# Side-chain changes in a minibinder against an IS200/IS605 family transposase

The binder covers an exposed β-strand of a bacterial IS200/IS605 family transposase, together with a valine-rich patch and a charged helix beside it.

Target sequence: MPKTLNQVWVHAVWSTKDRLPLLKRYFRGELNIYIKENSLEWGIQVDVVNGMQDHLHVLFKLPTTVSVADAIKQMKGASSRWVNENYYPTGKFEWQQGYGVFSVGRNEINRVRNYIYNQEYHHQNRSFQDEIKQFDIRRM

Starting binder, 73 residues: MDTELFALAEKFRTDDYDVDLAVMNKNDSDNGEGITATIRITNKATGKSAILSGSLPESLASAEDFLEDFVAQ

Predicted structure:
Amino acid sequence: MPKTLNQVWVHAVWSTKDRLPLLKRYFRGELNIYIKENSLEWGIQVDVVNGMQDHLHVLFKLPTTVSVADAIKQMKGASSRWVNENYYPTGKFEWQQGYGVFSVGRNEINRVRNYIYNQEYHHQNRSFQDEIKQFDIRRM
Amino acid sequence: MDTELFALAEKFRTDDYDVDLAVMNKNDSDNGEGITATIRITNKATGKSAILSGSLPESLASAEDFLEDFVAQ
Repeated sequence: MPKTLNQVWVHAVWSTKDRLPLLKRYFRGELNIYIKENSLEWGIQVDVVNGMQDHLHVLFKLPTTVSVADAIKQMKGASSRWVNENYYPTGKFEWQQGYGVFSVGRNEINRVRNYIYNQEYHHQNRSFQDEIKQFDIRRM
Repeated sequence: MDTELFALAEKFRTDDYDVDLAVMNKNDSDNGEGITATIRITNKATGKSAILSGSLPESLASAEDFLEDFVAQ
């Protein structure tokens, strides 16, 4: 009996420790691929990953067997190890404690995916909190 | 526990209602400490909306009644 309905989609955002600009452009694509592939080994279907030098956005479908907190803990833990092992051998890379997550309705998936794909189009001076506000209620 | 809020948002997201959920977890907590949530429900036909904000688990405990009450209006 397959479980096929009422899928929960999640948009998660988190930053580097102290907002240090350590996610360099030349390896960011590799990092995004690693997160997608490693998360799949855990049963987490990541749709898109992208970000800037100091933060990351992930859109994923949450399996019924994993909490949002556990999914993000796995992604943050595995990716920080990967970044250190490949690009910061002194071990200086860390994620900031904390994250924001947003529900994504079925009719919003394409809009959120496109927003994440176009992260470099959004200006560099936007803060992590400014981007999170963009997903807050806008009709006020 | 935050998973329950996401499931509630999906349950109440229908052709007649939009539901928007945001959760901030300051400390990567598993136990609710430092976790705040905001949920908004909007009647698409009238444009009326309501917002519930608070810290978990208090926000979780009242979220379903909040949504049910809004829909029952």

The structures are models, and every effect on binding is a computed estimate, untested by experiment.

In the binder's first strand, Leu21, Val23 and Asn25 pair through their backbones with target Ser103, Val101 and Tyr99. The binder's first helix lies over the valines, and a loop reaches the charged helix. Each mutant is compared with the parent, the best design up to that point. Changed residues always belong to the binder, and their contact partners to the target.

## Asp2→Phe, Leu21→His and Met24→His

Asp2, in the first helix, rests against target Val68. In the first strand, Leu21 pairs with Ser103 and Met24 covers Gly100. The mutant comes out far behind in the prediction. It has no reliably modeled position on the target, and the loss cannot be assigned to any one change.

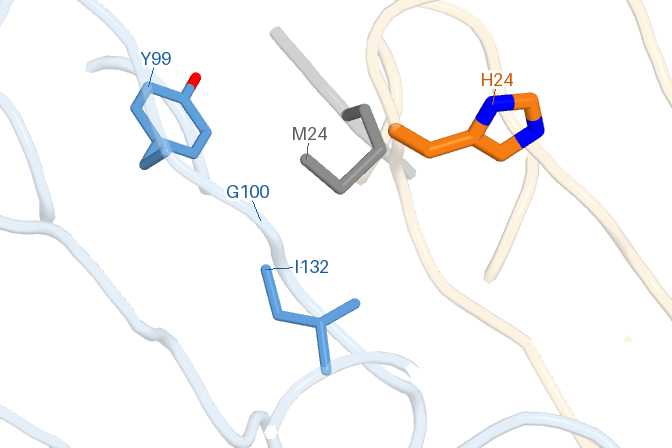
Met24→His overlaid on the parent's pose near target Tyr99 and Gly100, with the old side chain gray, the new one orange and target residues blue. Throughout, dashed lines are the polar contacts of just the one model drawn; a bond that most other predictions lack is treated as absent in the text.

## Ala22→Thr

Ala22, in the first strand, lies against target Phe102. Computed binding goes down sharply with threonine, and no dependable complex emerges. A branched, polar side chain may fit poorly where the paired strands approach closely.

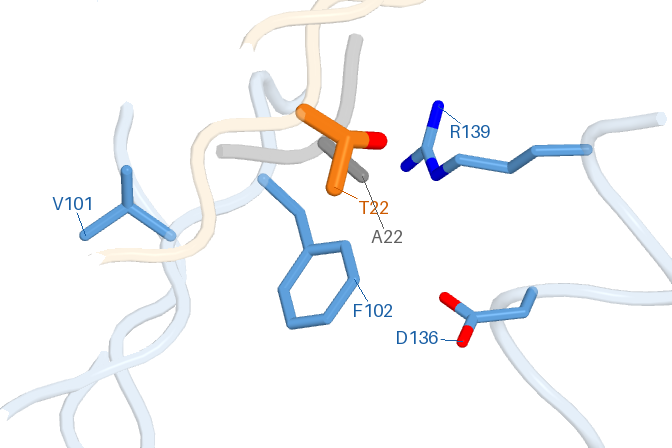
Ala22→Thr with target Val101, Phe102, Asp136 and Arg139.

## Asp30→Thr

The loop residue Asp30 forms a salt bridge with target Lys73 but also lies near the negative Asp70. The mutant is superior by the score and becomes the parent. Thr30 contacts Ala69, while binder Asp2 gains a hydrogen bond to the Ala69 backbone and binder Met24 reaches Phe102. Relief of charge repulsion probably outweighs the lost salt bridge.

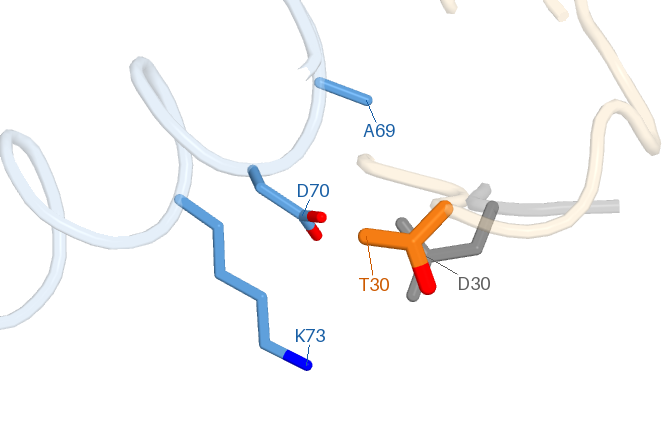
Asp30→Thr with target Ala69, Asp70 and Lys73.

## Phe6→Leu

Phe6 projects from the first helix among target Val8, Val10, Val68, Val101 and Ser103. Leucine is predicted to destabilize the complex severely, leaving the binder's placement uncertain. Hydrophobicity alone seems insufficient, perhaps because only a broad ring can span these valines.

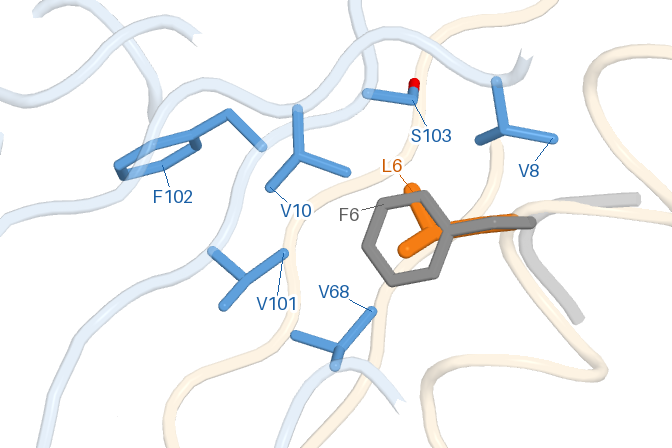
Phe6→Leu among target Val8, Val10, Val68 and Val101.

## Ala22→Leu, Asp28→Ala and Arg40→Tyr

Ala22 touches target Phe102 and Ile137. Asp28, in the loop, forms a salt bridge with Lys76, hydrogen-bonds to the Gly98 backbone and lies against Gln97 and Tyr99. Arg40, in the second strand, contacts Ile137 and bonds to its backbone. By the score, this mutant is far inferior.

Leu22 keeps only Phe102, Ala28 merely grazes Gln97 through Tyr99, and Tyr40 bonds to Asp136 instead. The missing salt bridge is a plausible cost, although the effects are not separated.

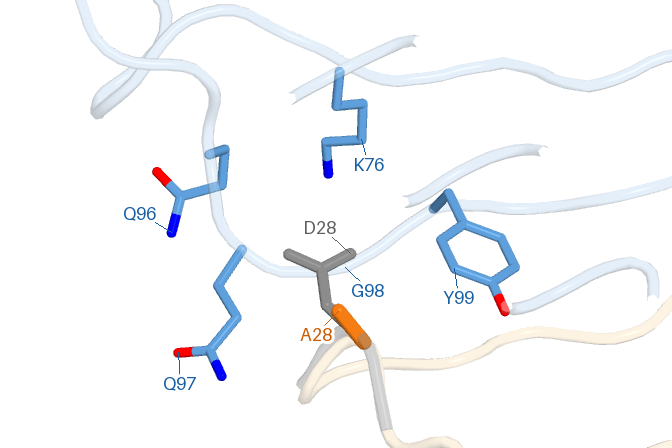
Asp28→Ala with target Lys76, Gln97, Gly98 and Tyr99.

## Asp28→Gln

Here Asp28, the partner of target Lys76 and Gly98, changes alone. Computed binding falls steeply. Glutamine hydrogen-bonds to both residues, but a neutral amide cannot form a salt bridge. Either the lost charge or the added length could be responsible.

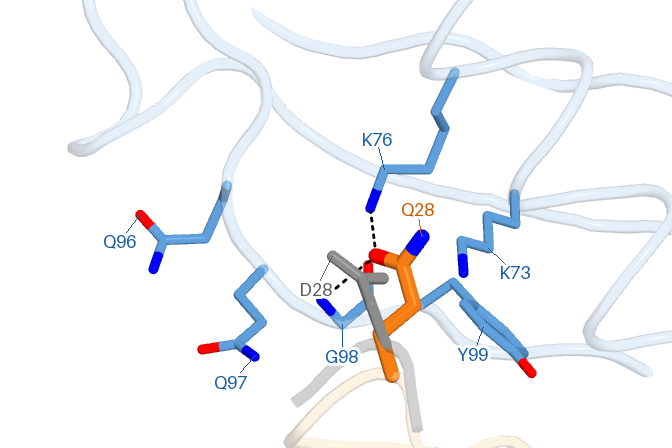
Asp28→Gln with target Lys76, Gly98 and Tyr99.

## Met24→Arg, Asp28→His and Ser49→Glu

Met24 lies over target Gly100 and Phe102, Asp28 pairs with Lys76, and Ser49, in the third strand, has no lasting partner. The prediction puts the mutant far behind, without a trustworthy arrangement of the chains. Losing the carboxylate at position 28 may contribute, as may placing a charge at a nonpolar contact.

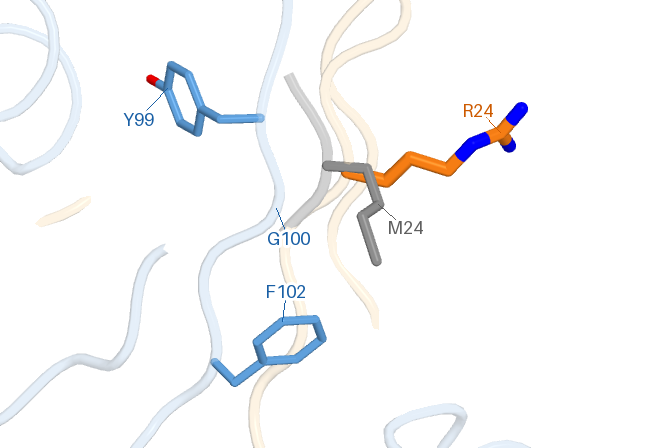
Met24→Arg overlaid on the parent's pose near target Tyr99, Gly100 and Phe102.

## Asp2→Tyr

Asp2 touches target Val68 and hydrogen-bonds to the backbones of Val68 and Ala69. Computed binding is essentially unchanged, so the parent stays. Tyrosine lies against Val68, Ala69, Tyr99 and Val101 and hydrogen-bonds to Tyr99. Its wider contact may simply repay the loss of the backbone bonds.

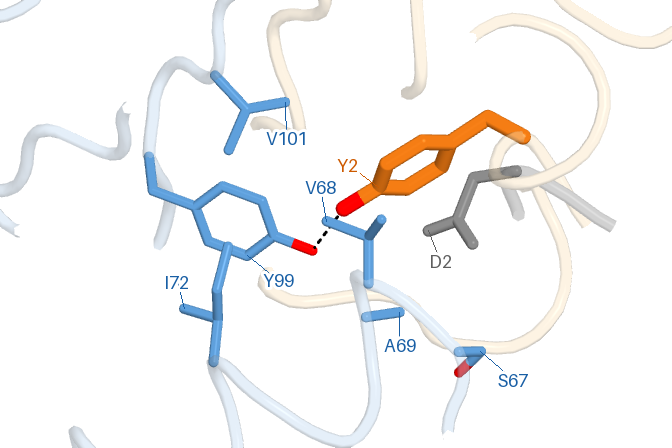
Asp2→Tyr with target Val68, Ala69, Tyr99 and Val101.

## Leu21→Lys

Leu21 holds target Ser103 through its backbone. The change is predicted to destabilize the complex greatly, and the binder finds no convincing position. Lysine could make the same backbone bonds, so these do not explain the result. The leucine side chain may instead support the binder's fold.

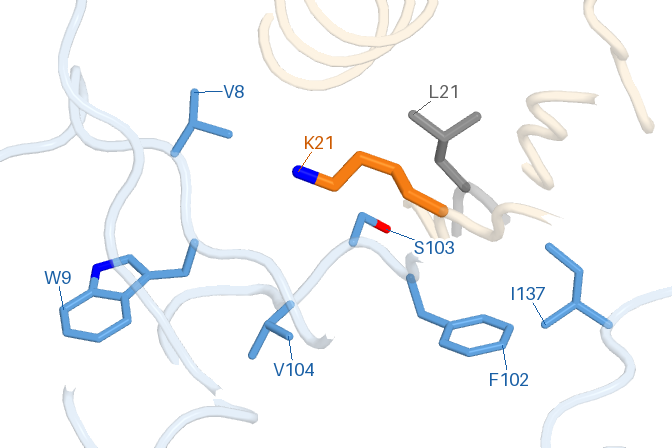
Leu21→Lys overlaid on the parent's pose near target Phe102, Ser103 and Val104.

## Phe6→Asn, Asn27→Trp and Ile51→Glu

Phe6 occupies the target's valine patch, Asn27 in the loop brushes Gln97 and Gly98, and Ile51 in the third strand meets Arg138. This combination scores far below the parent and yields no reliable complex. A small polar residue among the valines is a likely cause, but the other changes may share the blame.

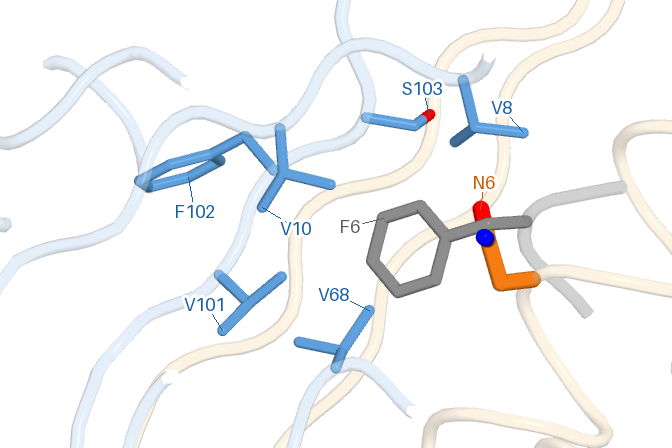
Phe6→Asn among target Val8, Val10, Val68 and Val101.

## Glu10→Gly

Glu10, in the first helix, makes only glancing contact with target Gln7 and Val104. The mutant is inferior by the score. Glycine has no persistent partner, and binder Met24 loses Phe102. Because glycine favors helices poorly, the cost may come from loosening the helix that carries Phe6.

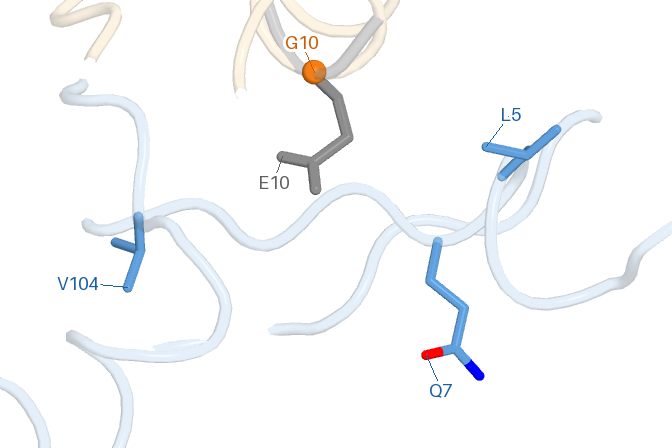
Glu10→Gly with target Leu5, Gln7 and Val104.

## Arg40→Ala

Arg40 leans on target Ile137 and bonds to its backbone. The mutant comes out about level and is not carried forward. Alanine gives up both interactions, which suggests that they add little. An exposed hydrogen bond often gains little over a bond to water.

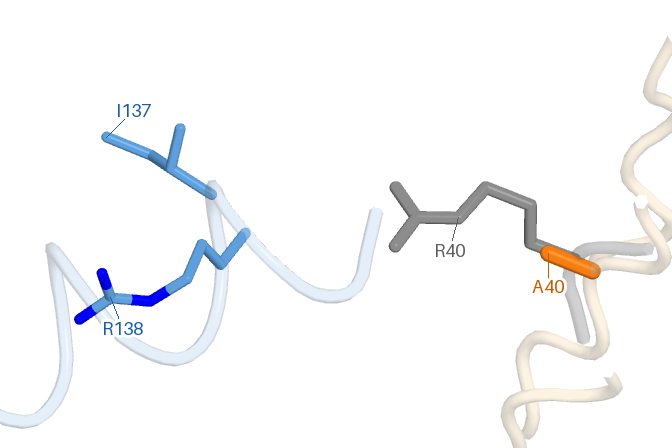
Arg40→Ala with target Ile137 and Arg138.

## Asp28→Asn

Asp28, salt-bridged to target Lys76, is exchanged for an amide of nearly the same shape. Computed binding goes down by a wide margin. Asparagine still hydrogen-bonds to Lys76 and the Gly98 backbone, though it loses Tyr99. Since both the short and the long amide fare badly, negative charge is probably what matters.

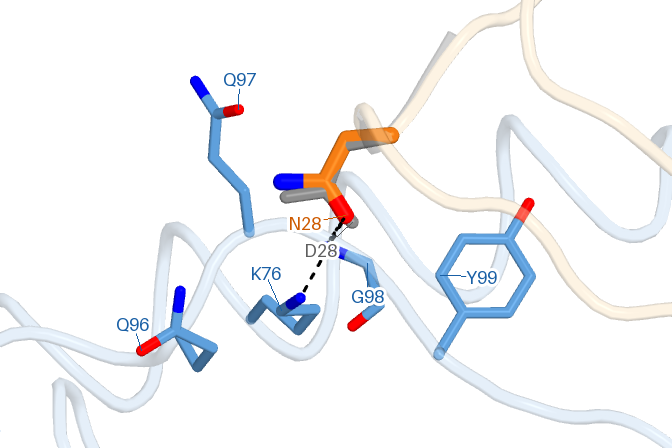
Asp28→Asn with target Lys76, Gln97 and Gly98.

## Phe6→Asp

The ring of Phe6 sits among the target's valines. Aspartate is far inferior by the score, and the model cannot place the binder with confidence. The change probably removes nonpolar packing while demanding that a charge shed its water.

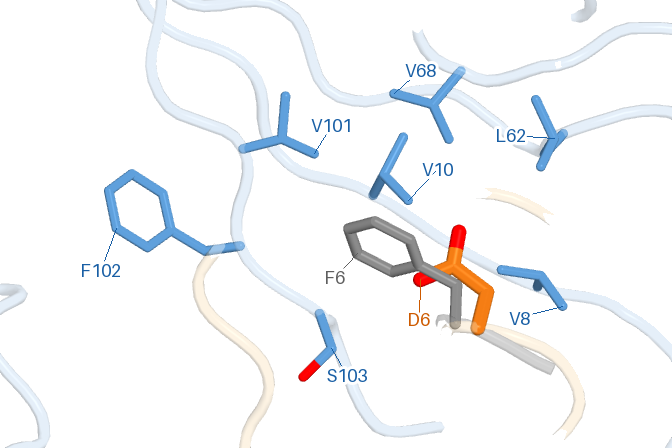
Phe6→Asp overlaid on the parent's pose near target Val8, Val10, Val68 and Val101.

## Asp2→Glu

Asp2 bonds to the backbones of target Val68 and Ala69. Glutamate, one methylene longer, comes out ahead in the prediction, and this mutant becomes the parent. Glu2 still touches Val68 but hydrogen-bonds to Tyr99 instead. Binder Lys26 gains a backbone bond with Gly98 and binder Val23 packs against Val101, while binder Thr30 leaves Ala69. The longer reach may allow the strands to pair more fully.

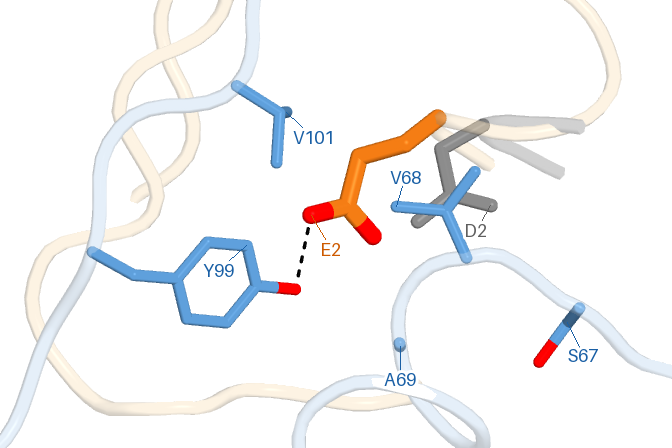
Asp2→Glu with target Val68, Ala69 and Tyr99.

## Glu2→Arg

Glu2 contacts target Val68 and bonds to Tyr99. Reversing its charge is predicted to destabilize the complex strongly, and no well-defined binding mode remains. Since bulky tyrosine is tolerated, positive charge is the likelier problem. It would sit near the start of a target helix, where backbone NH groups favor hydrogen-bond acceptors.

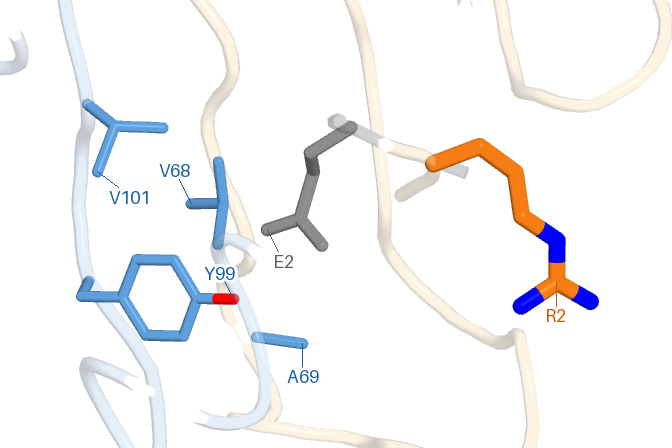
Glu2→Arg overlaid on the parent's pose near target Val68, Ala69 and Tyr99.

## Leu52→Lys

Leu52, in the third strand, makes no sustained contact with the target. The score hardly moves, and the parent is retained. Lysine also stays clear of the target, which probably explains the tolerance.

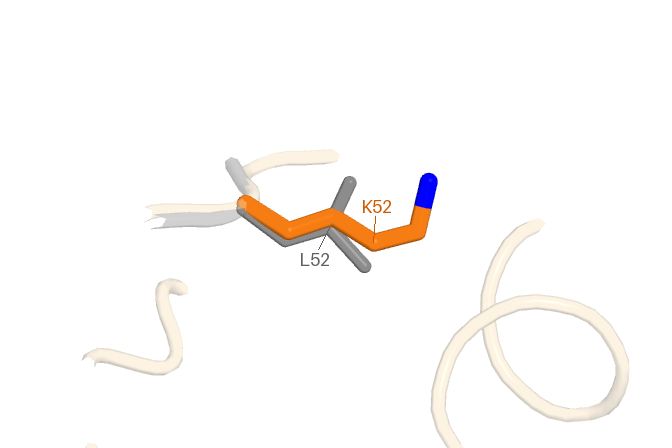
Leu52→Lys, with no target residue near enough to draw.

## Glu2→Asp, Leu52→Lys and Ser59→Met

Glu2 meets target Val68 and Tyr99, whereas Leu52 and Ser59, the latter in the second helix, have no regular partners. Together the changes are predicted to stabilize the complex, and all are kept.

Asp2 recovers its bonds to the Val68 and Ala69 backbones and touches Ser67. Binder Ala22, Asp28 and Thr30 gain packing against Ile137, Lys76 and Ala69, respectively, while binder Thr3 and Lys26 lose hydrogen bonds and Val23 loses packing. Neither Lys52 nor Met59 engages the target. Lys52 alone is neutral and Asp2 earlier trails glutamate, so an indirect effect of Met59 or of the combination is possible, but the contacts do not settle the matter.

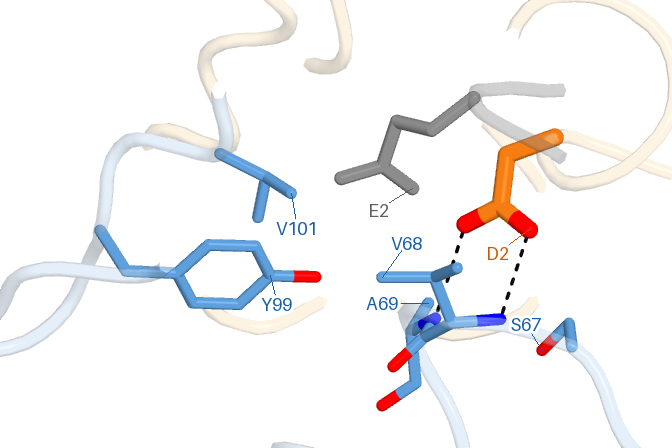
Glu2→Asp with target Ser67, Val68 and Ala69.

## The resulting design and what the target asks of a binder

This last mutant is the best of the series. It differs from the start by Asp30→Thr, Leu52→Lys and Ser59→Met, is far superior to it by the score, and has a confidently modeled interface.

Final binder: MDTELFALAEKFRTDDYDVDLAVMNKNDSTNGEGITATIRITNKATGKSAIKSGSLPEMLASAEDFLEDFVAQ

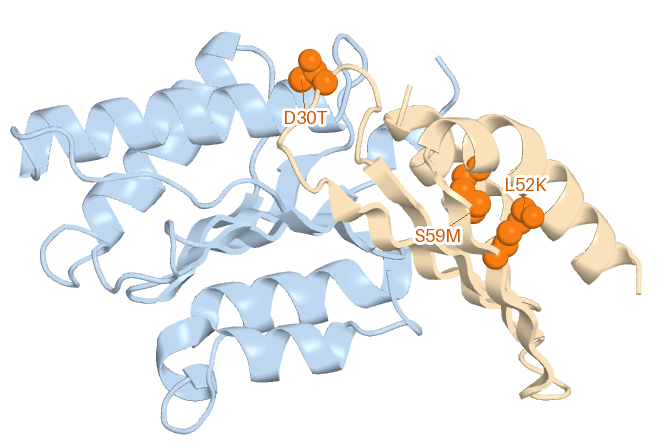
The whole final complex, with the target pale blue, the binder pale orange and side chains that differ from the start as orange spheres.

The predictions favor a binder strand that pairs with target Tyr99, Val101 and Ser103, flanked by two anchors: an aromatic Phe6 in the target's valine patch and a negatively charged Asp28 beside target Lys76. Within that binder strand they favor hydrophobic leucine over lysine at position 21 and small alanine over threonine at position 22. Position 2 does best with aspartate or glutamate and tolerates tyrosine, and position 30 does better with neutral threonine than with an acid near target Asp70. Binder Arg40 and Leu52 appear replaceable.

The predictions argue against a smaller or polar side chain at position 6, a neutral one at position 28, arginine at position 2 and glycine at position 10 of the first helix.